A nanobody against a CRM domain protein from Nitrosomonadales

The surface this nanobody covers is mostly helical. It lies on a CRM domain-containing protein from Nitrosomonadales, where the face of one helix, a mixture of aliphatic and polar side chains, runs beside the end of another. All structures and outcomes here come from computation, not from experiment.

The target sequence is: MNSKAIAYLRSLAHTLNPVVRIGNKGLSASVITEIDLNLNAHELIKIKIQNNDRSVRESMLIEICGALQATAVHHIGLQIIVYRQASEPKIVIPK

The starting nanobody is: QVQLQESGGGLVQPGGSLRLSCAASGTTLRNNVLGWYRQAPGKERELVASILRGGRPLYAESVEGRFTISRDNVKNTLYLQMNSLKPEDTAMYYCRDFEGDSWGQGTQVTVSS

The predicted pose of the binder on its target:
Amino acid sequence: MNSKAIAYLRSLAHTLNPVVRIGNKGLSASVITEIDLNLNAHELIKIKIQNNDRSVRESMLIEICGALQATAVHHIGLQIIVYRQASEPKIVIPK
Amino acid sequence: QVQLQESGGGLVQPGGSLRLSCAASGTTLRNNVLGWYRQAPGKERELVASILRGGRPLYAESVEGRFTISRDNVKNTLYLQMNSLKPEDTAMYYCRDFEGDSWGQGTQVTVSS
């Protein structure tokens, strides 16, 4: 995905509220299943990671994207933004 | 009307195996996010295994390597193969269709010497 598409997705994500929160237990099967459900429903989602270590949050972002075949869009503060096109696409990314 | 019906539970010795089935009607399980939960007496219901929309299985740490979740789209049935069973696996097991937000009635698994 090119940088223009990422910038567009970041602009759309600005107003989103987190749909998943990841706490002390980290990435469990239950959490990953919940993220998959939200990607299916919304394609572009915001996740709040309640861990103050940026390197831990970045590792979680990489793991989520690898496990779910999703694209990392942004990592800002305690939030990460991920995108995955649904089988019936809802978001149209400009050329 | 969506109905999920579990079967295949029973009494088994430690180290034994069981295969649970969850037959669906009124919906198709194809491409749905699906799961097996269990609940032991006095404990909260917990996710044991799930199949993600793309077909990828996930497992709770306590069952990884011992349990296998699968789906037969022709029979519209979700399975849980349970090997190397331990007394700690004793619980009522429920299947769930996350897409339809539906639960089965449960099937009892008892692992006892």

Numbering runs sequentially along each chain, without an antibody scheme. The main helix presents the target's Ala29, Ser30, Ile32, Thr33, Asp36, Leu37 and Asn40, and the neighbouring helix adds Ala67. The binder meets them largely with CDR2, joined by Val33 of CDR1, Phe98 of CDR3 and the framework's Leu47. Every substitution is made in the binder, on the running best, which at first is the starting design.

The first mutant has histidine in place of Leu58, a CDR2 residue that rests on the target's Ala29 and Ile32. It is predicted to bind far more loosely than the running best. No reliable pose emerges, so there are no new contacts to inspect, but a polar, flat ring is plausibly a poor partner for this aliphatic patch.

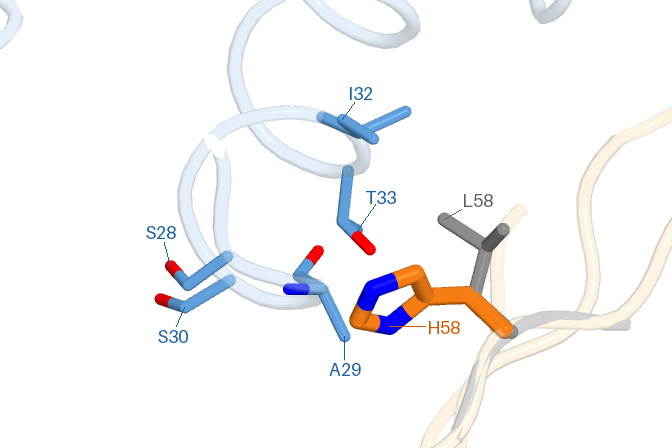
Histidine (orange) in place of Leu58 (gray), laid onto the earlier pose, with target residues including Ala29 and Ile32 in blue. These views use one predicted model apiece and draw its polar contacts as dashes; the text goes by what most predictions agree on, which may be fewer bonds.

Next comes isoleucine in place of Arg56, whose side chain reaches from CDR2 to lie against the target's Ala67 and hydrogen bond to its backbone. Predicted recognition of the target is about equal to that of the running best. Isoleucine only grazes Ala67 and cannot make the bond, which suggests that the arginine's contact is worth little. The arginine stays.

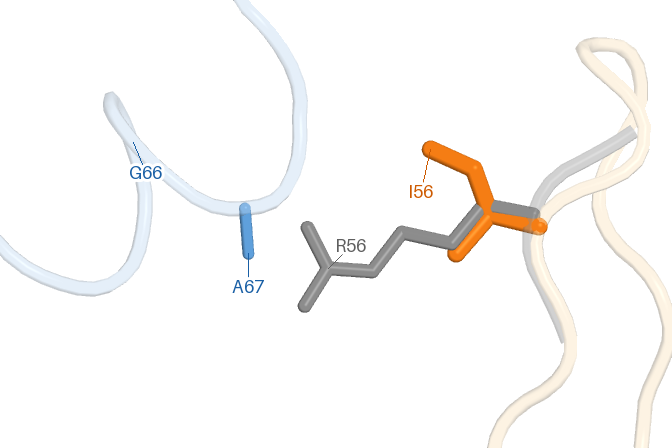
Isoleucine in place of Arg56, beside the target's Gly66 and Ala67.

Tryptophan in place of Leu58 brings a large ring to where leucine covers the target's Ala29 and Ile32. This renders the binder less potent in the prediction. The pose shifts, and the tryptophan finds no lasting contact. Hydrophobicity alone seems insufficient here; the side chain probably has to match leucine's shape too.

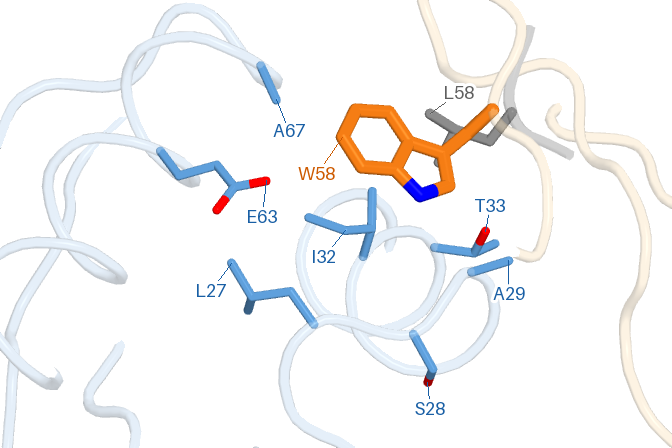
Tryptophan in place of Leu58, with the target's Ala29, Ile32 and surrounding residues.

With tyrosine in place of Arg56, an aromatic takes over from the side chain bonded to the backbone of the target's Ala67. Modelled binding is practically indistinguishable from the running best. Tyrosine makes no consistent contact, and the backbone hydrogen bond from the binder's Arg53 to the target's Asp36 also disappears. Position 56 looks peripheral and tolerant, and the running best is unchanged.

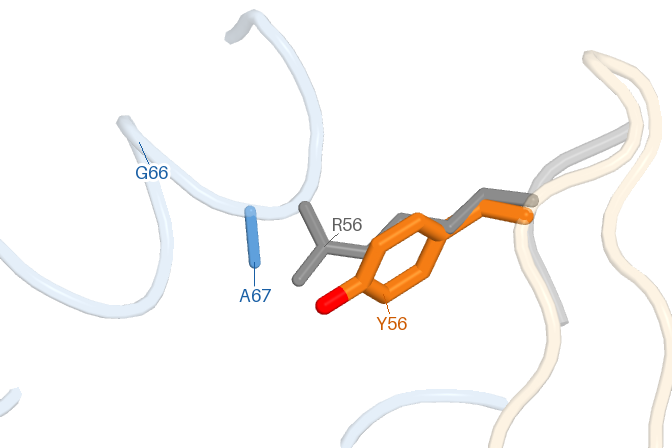
Tyrosine in place of Arg56, near the target's Gly66 and Ala67.

Leu52, in CDR2, lies against the target's Thr33 and Asp36. In the mutant with tyrosine in place of Leu52, predicted recognition is far poorer than in the running best. The binder cannot be placed with confidence. A long, rigid ring may simply not fit where leucine nestles against the helix.

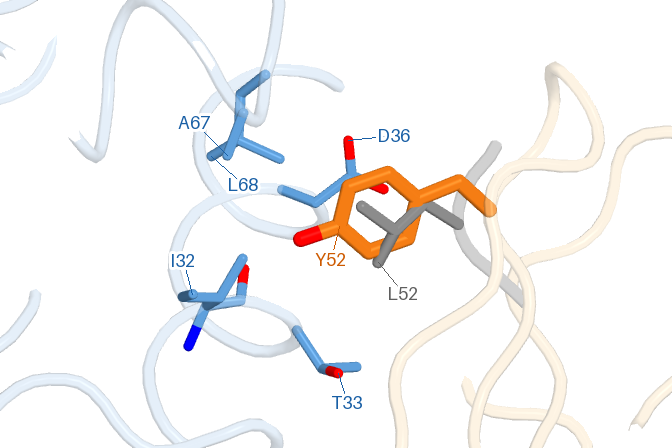
Tyrosine in place of Leu52, laid onto the earlier pose near the target's Ile32, Thr33 and Asp36.

The following mutant combines valine in place of Leu52 with tryptophan in place of Arg53. The leucine touches the target's Thr33 and Asp36, while the arginine, also in CDR2, bonds through its backbone to Asp36 and leans on Asn40. The pair makes the binder much less potent by prediction, and leaves no dependable pose. Valine may fall short of the helix, or tryptophan may crowd a polar site; the two effects cannot be separated.

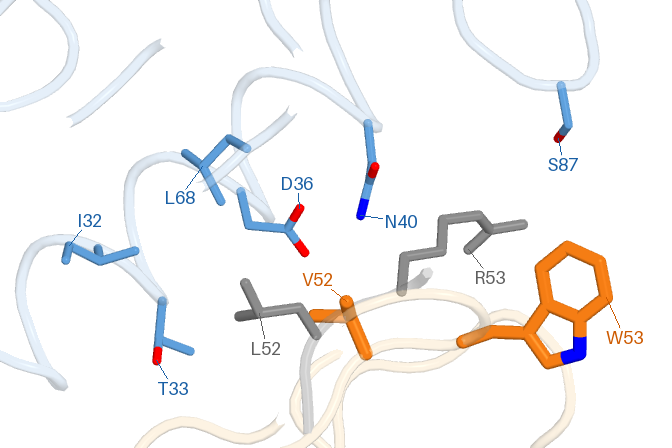
Valine in place of Leu52 and tryptophan in place of Arg53, laid onto the earlier pose by the target's Thr33, Asp36 and Asn40.

Threonine in place of Ser50 arrives together with serine in place of Phe98. Ser50, in CDR2, sits against the target's Thr33 and hydrogen bonds to it, and Phe98 covers the target's Thr33 and Leu37. Binding is expected to be far looser than in the running best, with no trustworthy pose. Losing the ring would strip away hydrophobic cover, and threonine's extra methyl could crowd Thr33, so either substitution might be responsible.

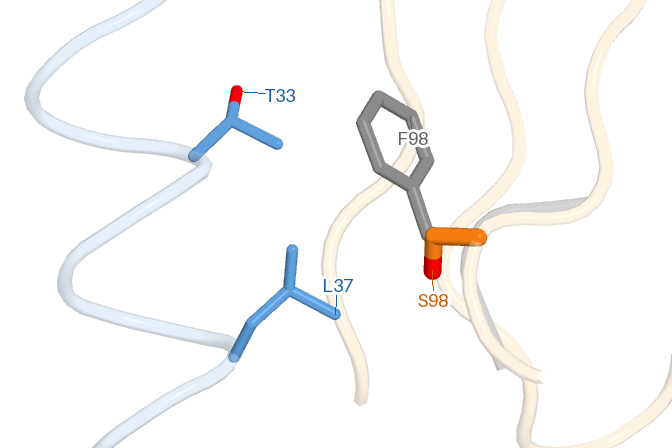
Serine in place of Phe98, laid onto the earlier pose over the target's Thr33 and Leu37.

Glutamine in place of Ser50 offers a longer polar side chain where serine bonds to the target's Thr33. Modelled recognition falls far below that of the running best, and the complex has no well-defined arrangement. Since glutamine can also hydrogen bond, the likely trouble is its length in a space that suits a short hydroxyl.

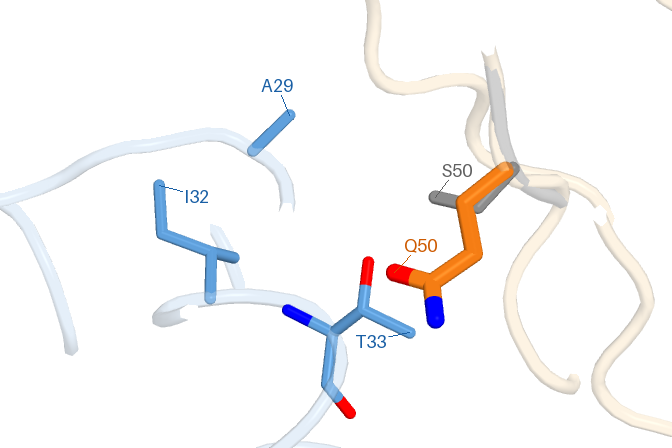
Glutamine in place of Ser50, laid onto the earlier pose beside the target's Ala29, Ile32 and Thr33.

Valine in place of Ser50 puts a compact, nonpolar group at that same contact with the target's Thr33. It leaves the binder much less potent in the model, again without a credible pose. Valine both removes the hydroxyl and adds a branch, consistent with a site that needs something small and polar.

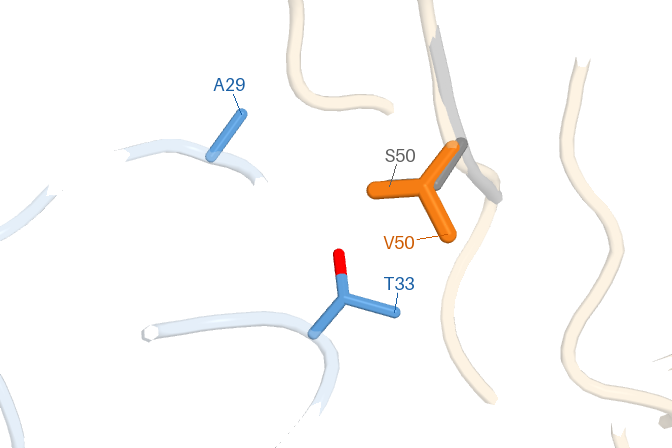
Valine in place of Ser50, laid onto the earlier pose next to the target's Ala29 and Thr33.

Asparagine in place of Leu52 keeps roughly the size of the side chain lying on the target's Thr33 and Asp36, but makes it polar. The prediction is for looser binding than the running best. The binder adopts a different pose, in which the asparagine hydrogen bonds to the target's Asn40. Taken with the tyrosine mutant, this suggests that the original seat requires both leucine's size and its nonpolar character.

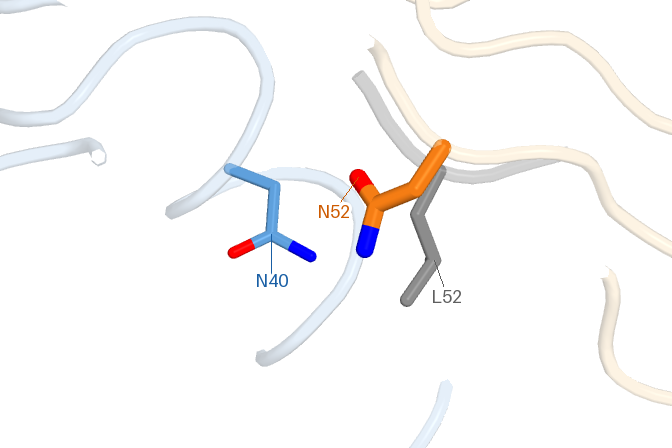
Asparagine in place of Leu52 near the target's Asn40, with the old binder laid onto the new pose.

Another CDR2 mutant pairs serine in place of Arg53 with asparagine in place of Tyr59. The arginine has its backbone bond to the target's Asp36 and its contact with Asn40, whereas the tyrosine just brushes the target's Ala29. Predicted recognition improves, and this becomes the running best, with both substitutions carried forward. Ser53 keeps the backbone bond and adds side-chain hydrogen bonds to Asp36 and Asn40, while Asn59 remains at the fringe of Ala29. A short hydroxyl well placed among polar partners is an attractive explanation, but neither substitution is tested alone.

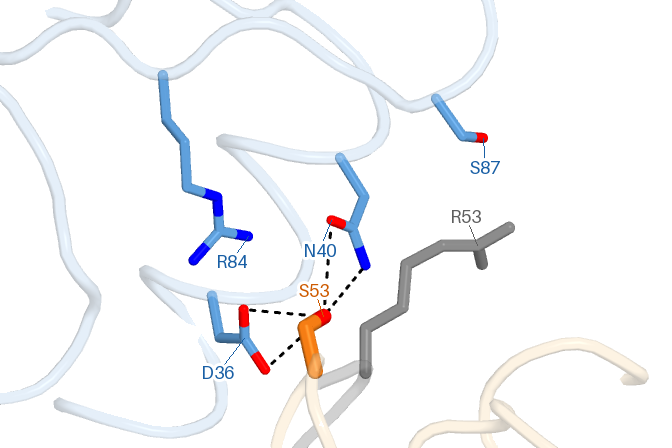
Serine in place of Arg53, with the target's Asp36, Asn40 and Arg84.

On this background, glycine in place of Leu58 removes the side chain that covers the target's Ala29 and Ile32. The binder becomes far less potent, as computed. It takes up another pose, and the glycine has no stable contact with the target. Leucine appears to be an anchor, since emptying its site is no more acceptable than filling it with a ring.

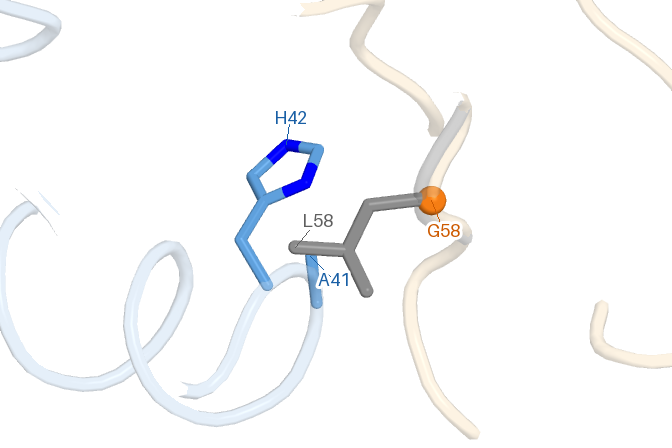
Glycine in place of Leu58, with the target's Ala41 and His42 and the old binder laid onto the new pose.

Aspartate in place of Ser53 introduces a charge where serine hydrogen bonds to the target's Asp36 and Asn40. This mutant is predicted to bind far more loosely than the running best, and no convincing pose is found. A carboxylate would probably repel Asp36, and it cannot donate a hydrogen bond as the hydroxyl does.

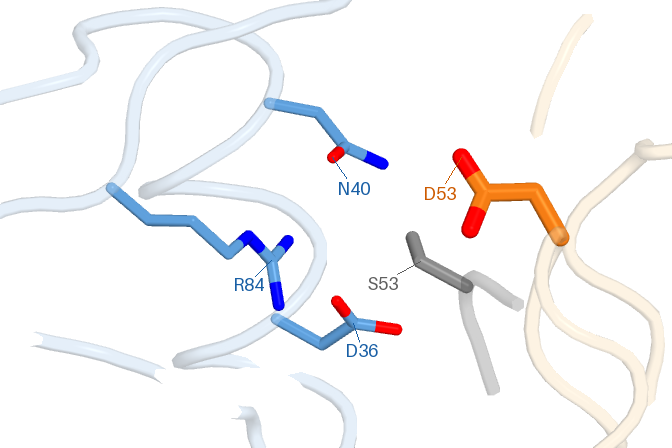
Aspartate in place of Ser53, laid onto the earlier pose among the target's Asp36, Asn40 and Arg84.

Proline in place of Ser53 is then combined with tyrosine in place of Leu58, altering the residue bonded to the target's Asp36 and Asn40 along with the one resting on its Ala29 and Ile32. Computed recognition is much poorer than in the running best, and the pose is unresolved. Proline has neither a backbone NH nor a hydroxyl to offer Asp36, and other rings at position 58 have already fared poorly. Both are suspects.

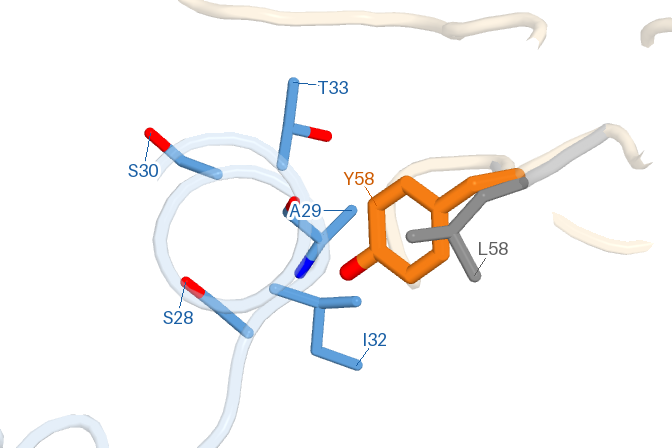
Tyrosine in place of Leu58, laid onto the earlier pose near the target's Ala29, Ile32 and Thr33.

A further mutant has phenylalanine in place of Leu52 and serine in place of Arg56. In the running best, the leucine touches the target's Leu68 as well as Thr33 and Asp36, and the arginine lies on the target's Ala67, bonding to its backbone and that of Gly66. Together the substitutions render the binder far less potent in the prediction, with no secure pose. Given the earlier tolerance at 56, I suspect the ring at 52, although this mutant cannot establish that.

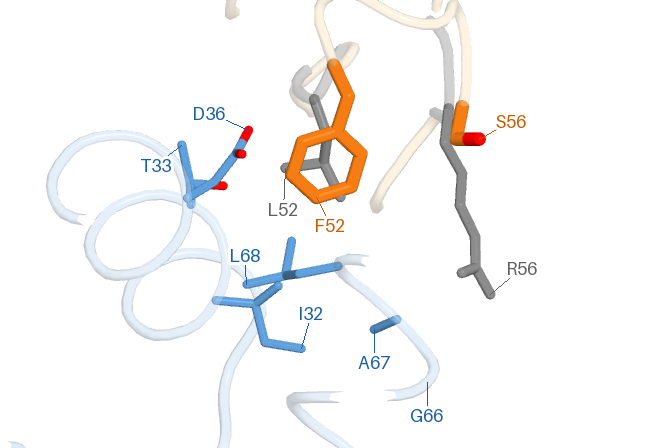
Phenylalanine in place of Leu52 and serine in place of Arg56, laid onto the earlier pose by the target's Thr33, Asp36, Ala67 and Leu68.

In CDR1, isoleucine in place of Val33 adds a carbon to a side chain that touches the target's Leu37. Binding is predicted to be tighter, and the mutant takes over as the running best. Ile33 keeps Leu37 and also reaches the target's Asp36. Nearby, the binder's Ser50 settles against the target's Thr33, and its Ser53 exchanges a hydrogen bond to the target's Asn40 for one to Arg84. The extra carbon probably fills spare room along the helix, though these adjustments may contribute too.

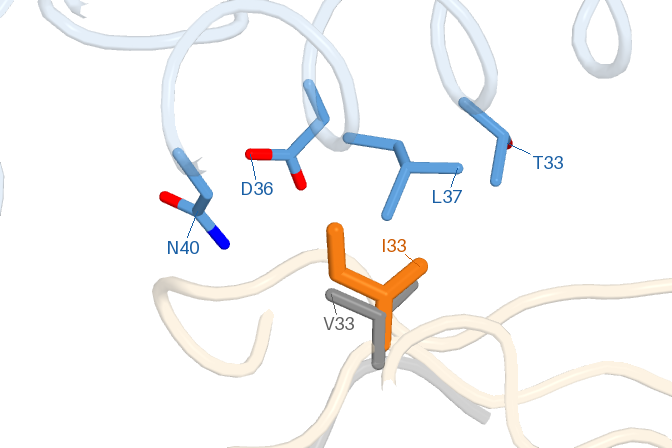
Isoleucine in place of Val33, against the target's Asp36 and Leu37.

Leucine in place of Ser50 sets a larger hydrophobic group where serine contacts and hydrogen bonds to the target's Thr33. Recognition in the model is far poorer than in the running best, and no pose can be trusted. As with glutamine and valine, the simplest reading is that there is little room here and the hydroxyl is hard to replace.

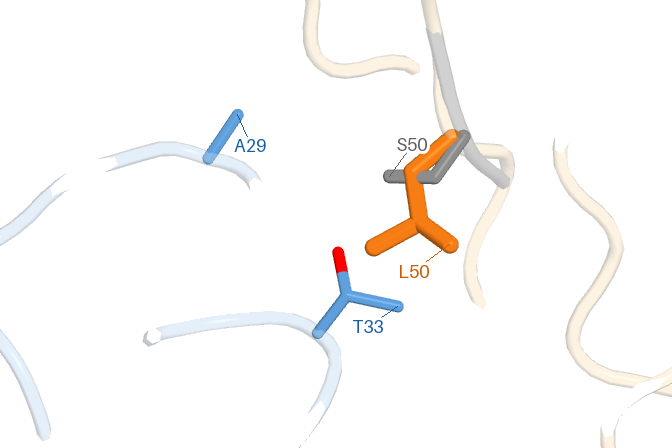
Leucine in place of Ser50, laid onto the earlier pose beside the target's Ala29 and Thr33.

Asparagine in place of Gly54 adds a side chain at a CDR2 position with no persistent target contact. It renders the binder more potent in the prediction and is carried forward. Asn54 hydrogen bonds to the backbone of the target's Ala67. Backbone carbonyls at the end of a helix often lack partners, so an amide there plausibly adds a useful attachment without displacing the central contacts.

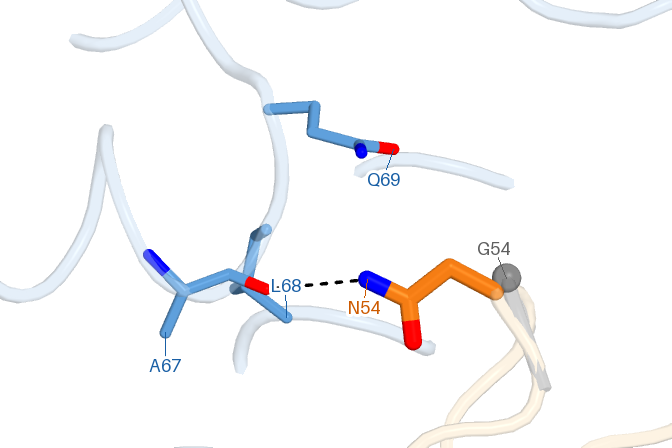
Asparagine in place of Gly54, by the target's Ala67, Leu68 and Gln69.

That mutant is the best design overall, carrying Ile33, Ser53, Asn54 and Asn59. It is predicted to bind far better than the starting nanobody, with a confidently modelled interface.

Its sequence is: QVQLQESGGGLVQPGGSLRLSCAASGTTLRNNILGWYRQAPGKERELVASILSNGRPLNAESVEGRFTISRDNVKNTLYLQMNSLKPEDTAMYYCRDFEGDSWGQGTQVTVSS

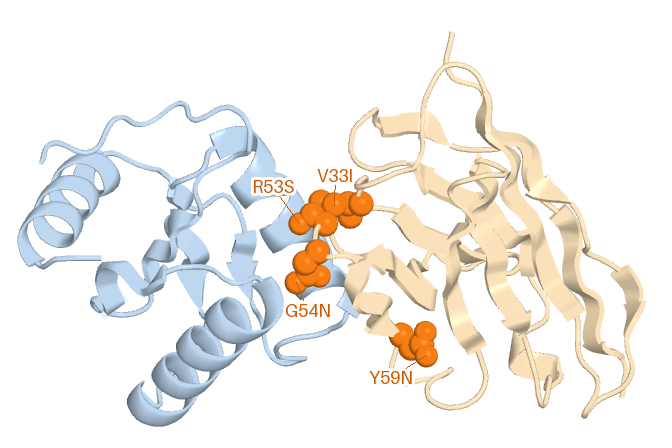
The final complex, with the target in pale blue, the binder in pale orange and the side chains that differ from the start as orange spheres.

For this target, the predictions favor a close aliphatic fit along the main helix. The binder's Leu58 covers the target's Ala29 and Ile32, and its Leu52 sits among Ile32, Thr33, Asp36 and Leu68. Both positions are best left as leucine, since the rings, polar groups and shorter side chains tried there, alone or in pairs, all fare worse. At binder position 33, isoleucine is preferred to valine against the target's Asp36 and Leu37. The binder's Phe98, on Thr33 and Leu37, and Leu47, on Ala29 and Ser30, complete the cover, although neither is tested alone.

The polar contacts favor short, neutral side chains: the binder's Ser50 at the target's Thr33, Ser53 at Asp36 and Arg84, and Asn54 at the backbone of Ala67. The binder's Glu99 also bonds to the target's Asn40 in the final model, but its contribution is untested. Position 56, which ends up merely resting on Ala67, appears to allow some freedom. What the predictions warn against is added bulk at 50, a negative charge at 53 facing the target's Asp36, and departures from leucine at 52 and 58.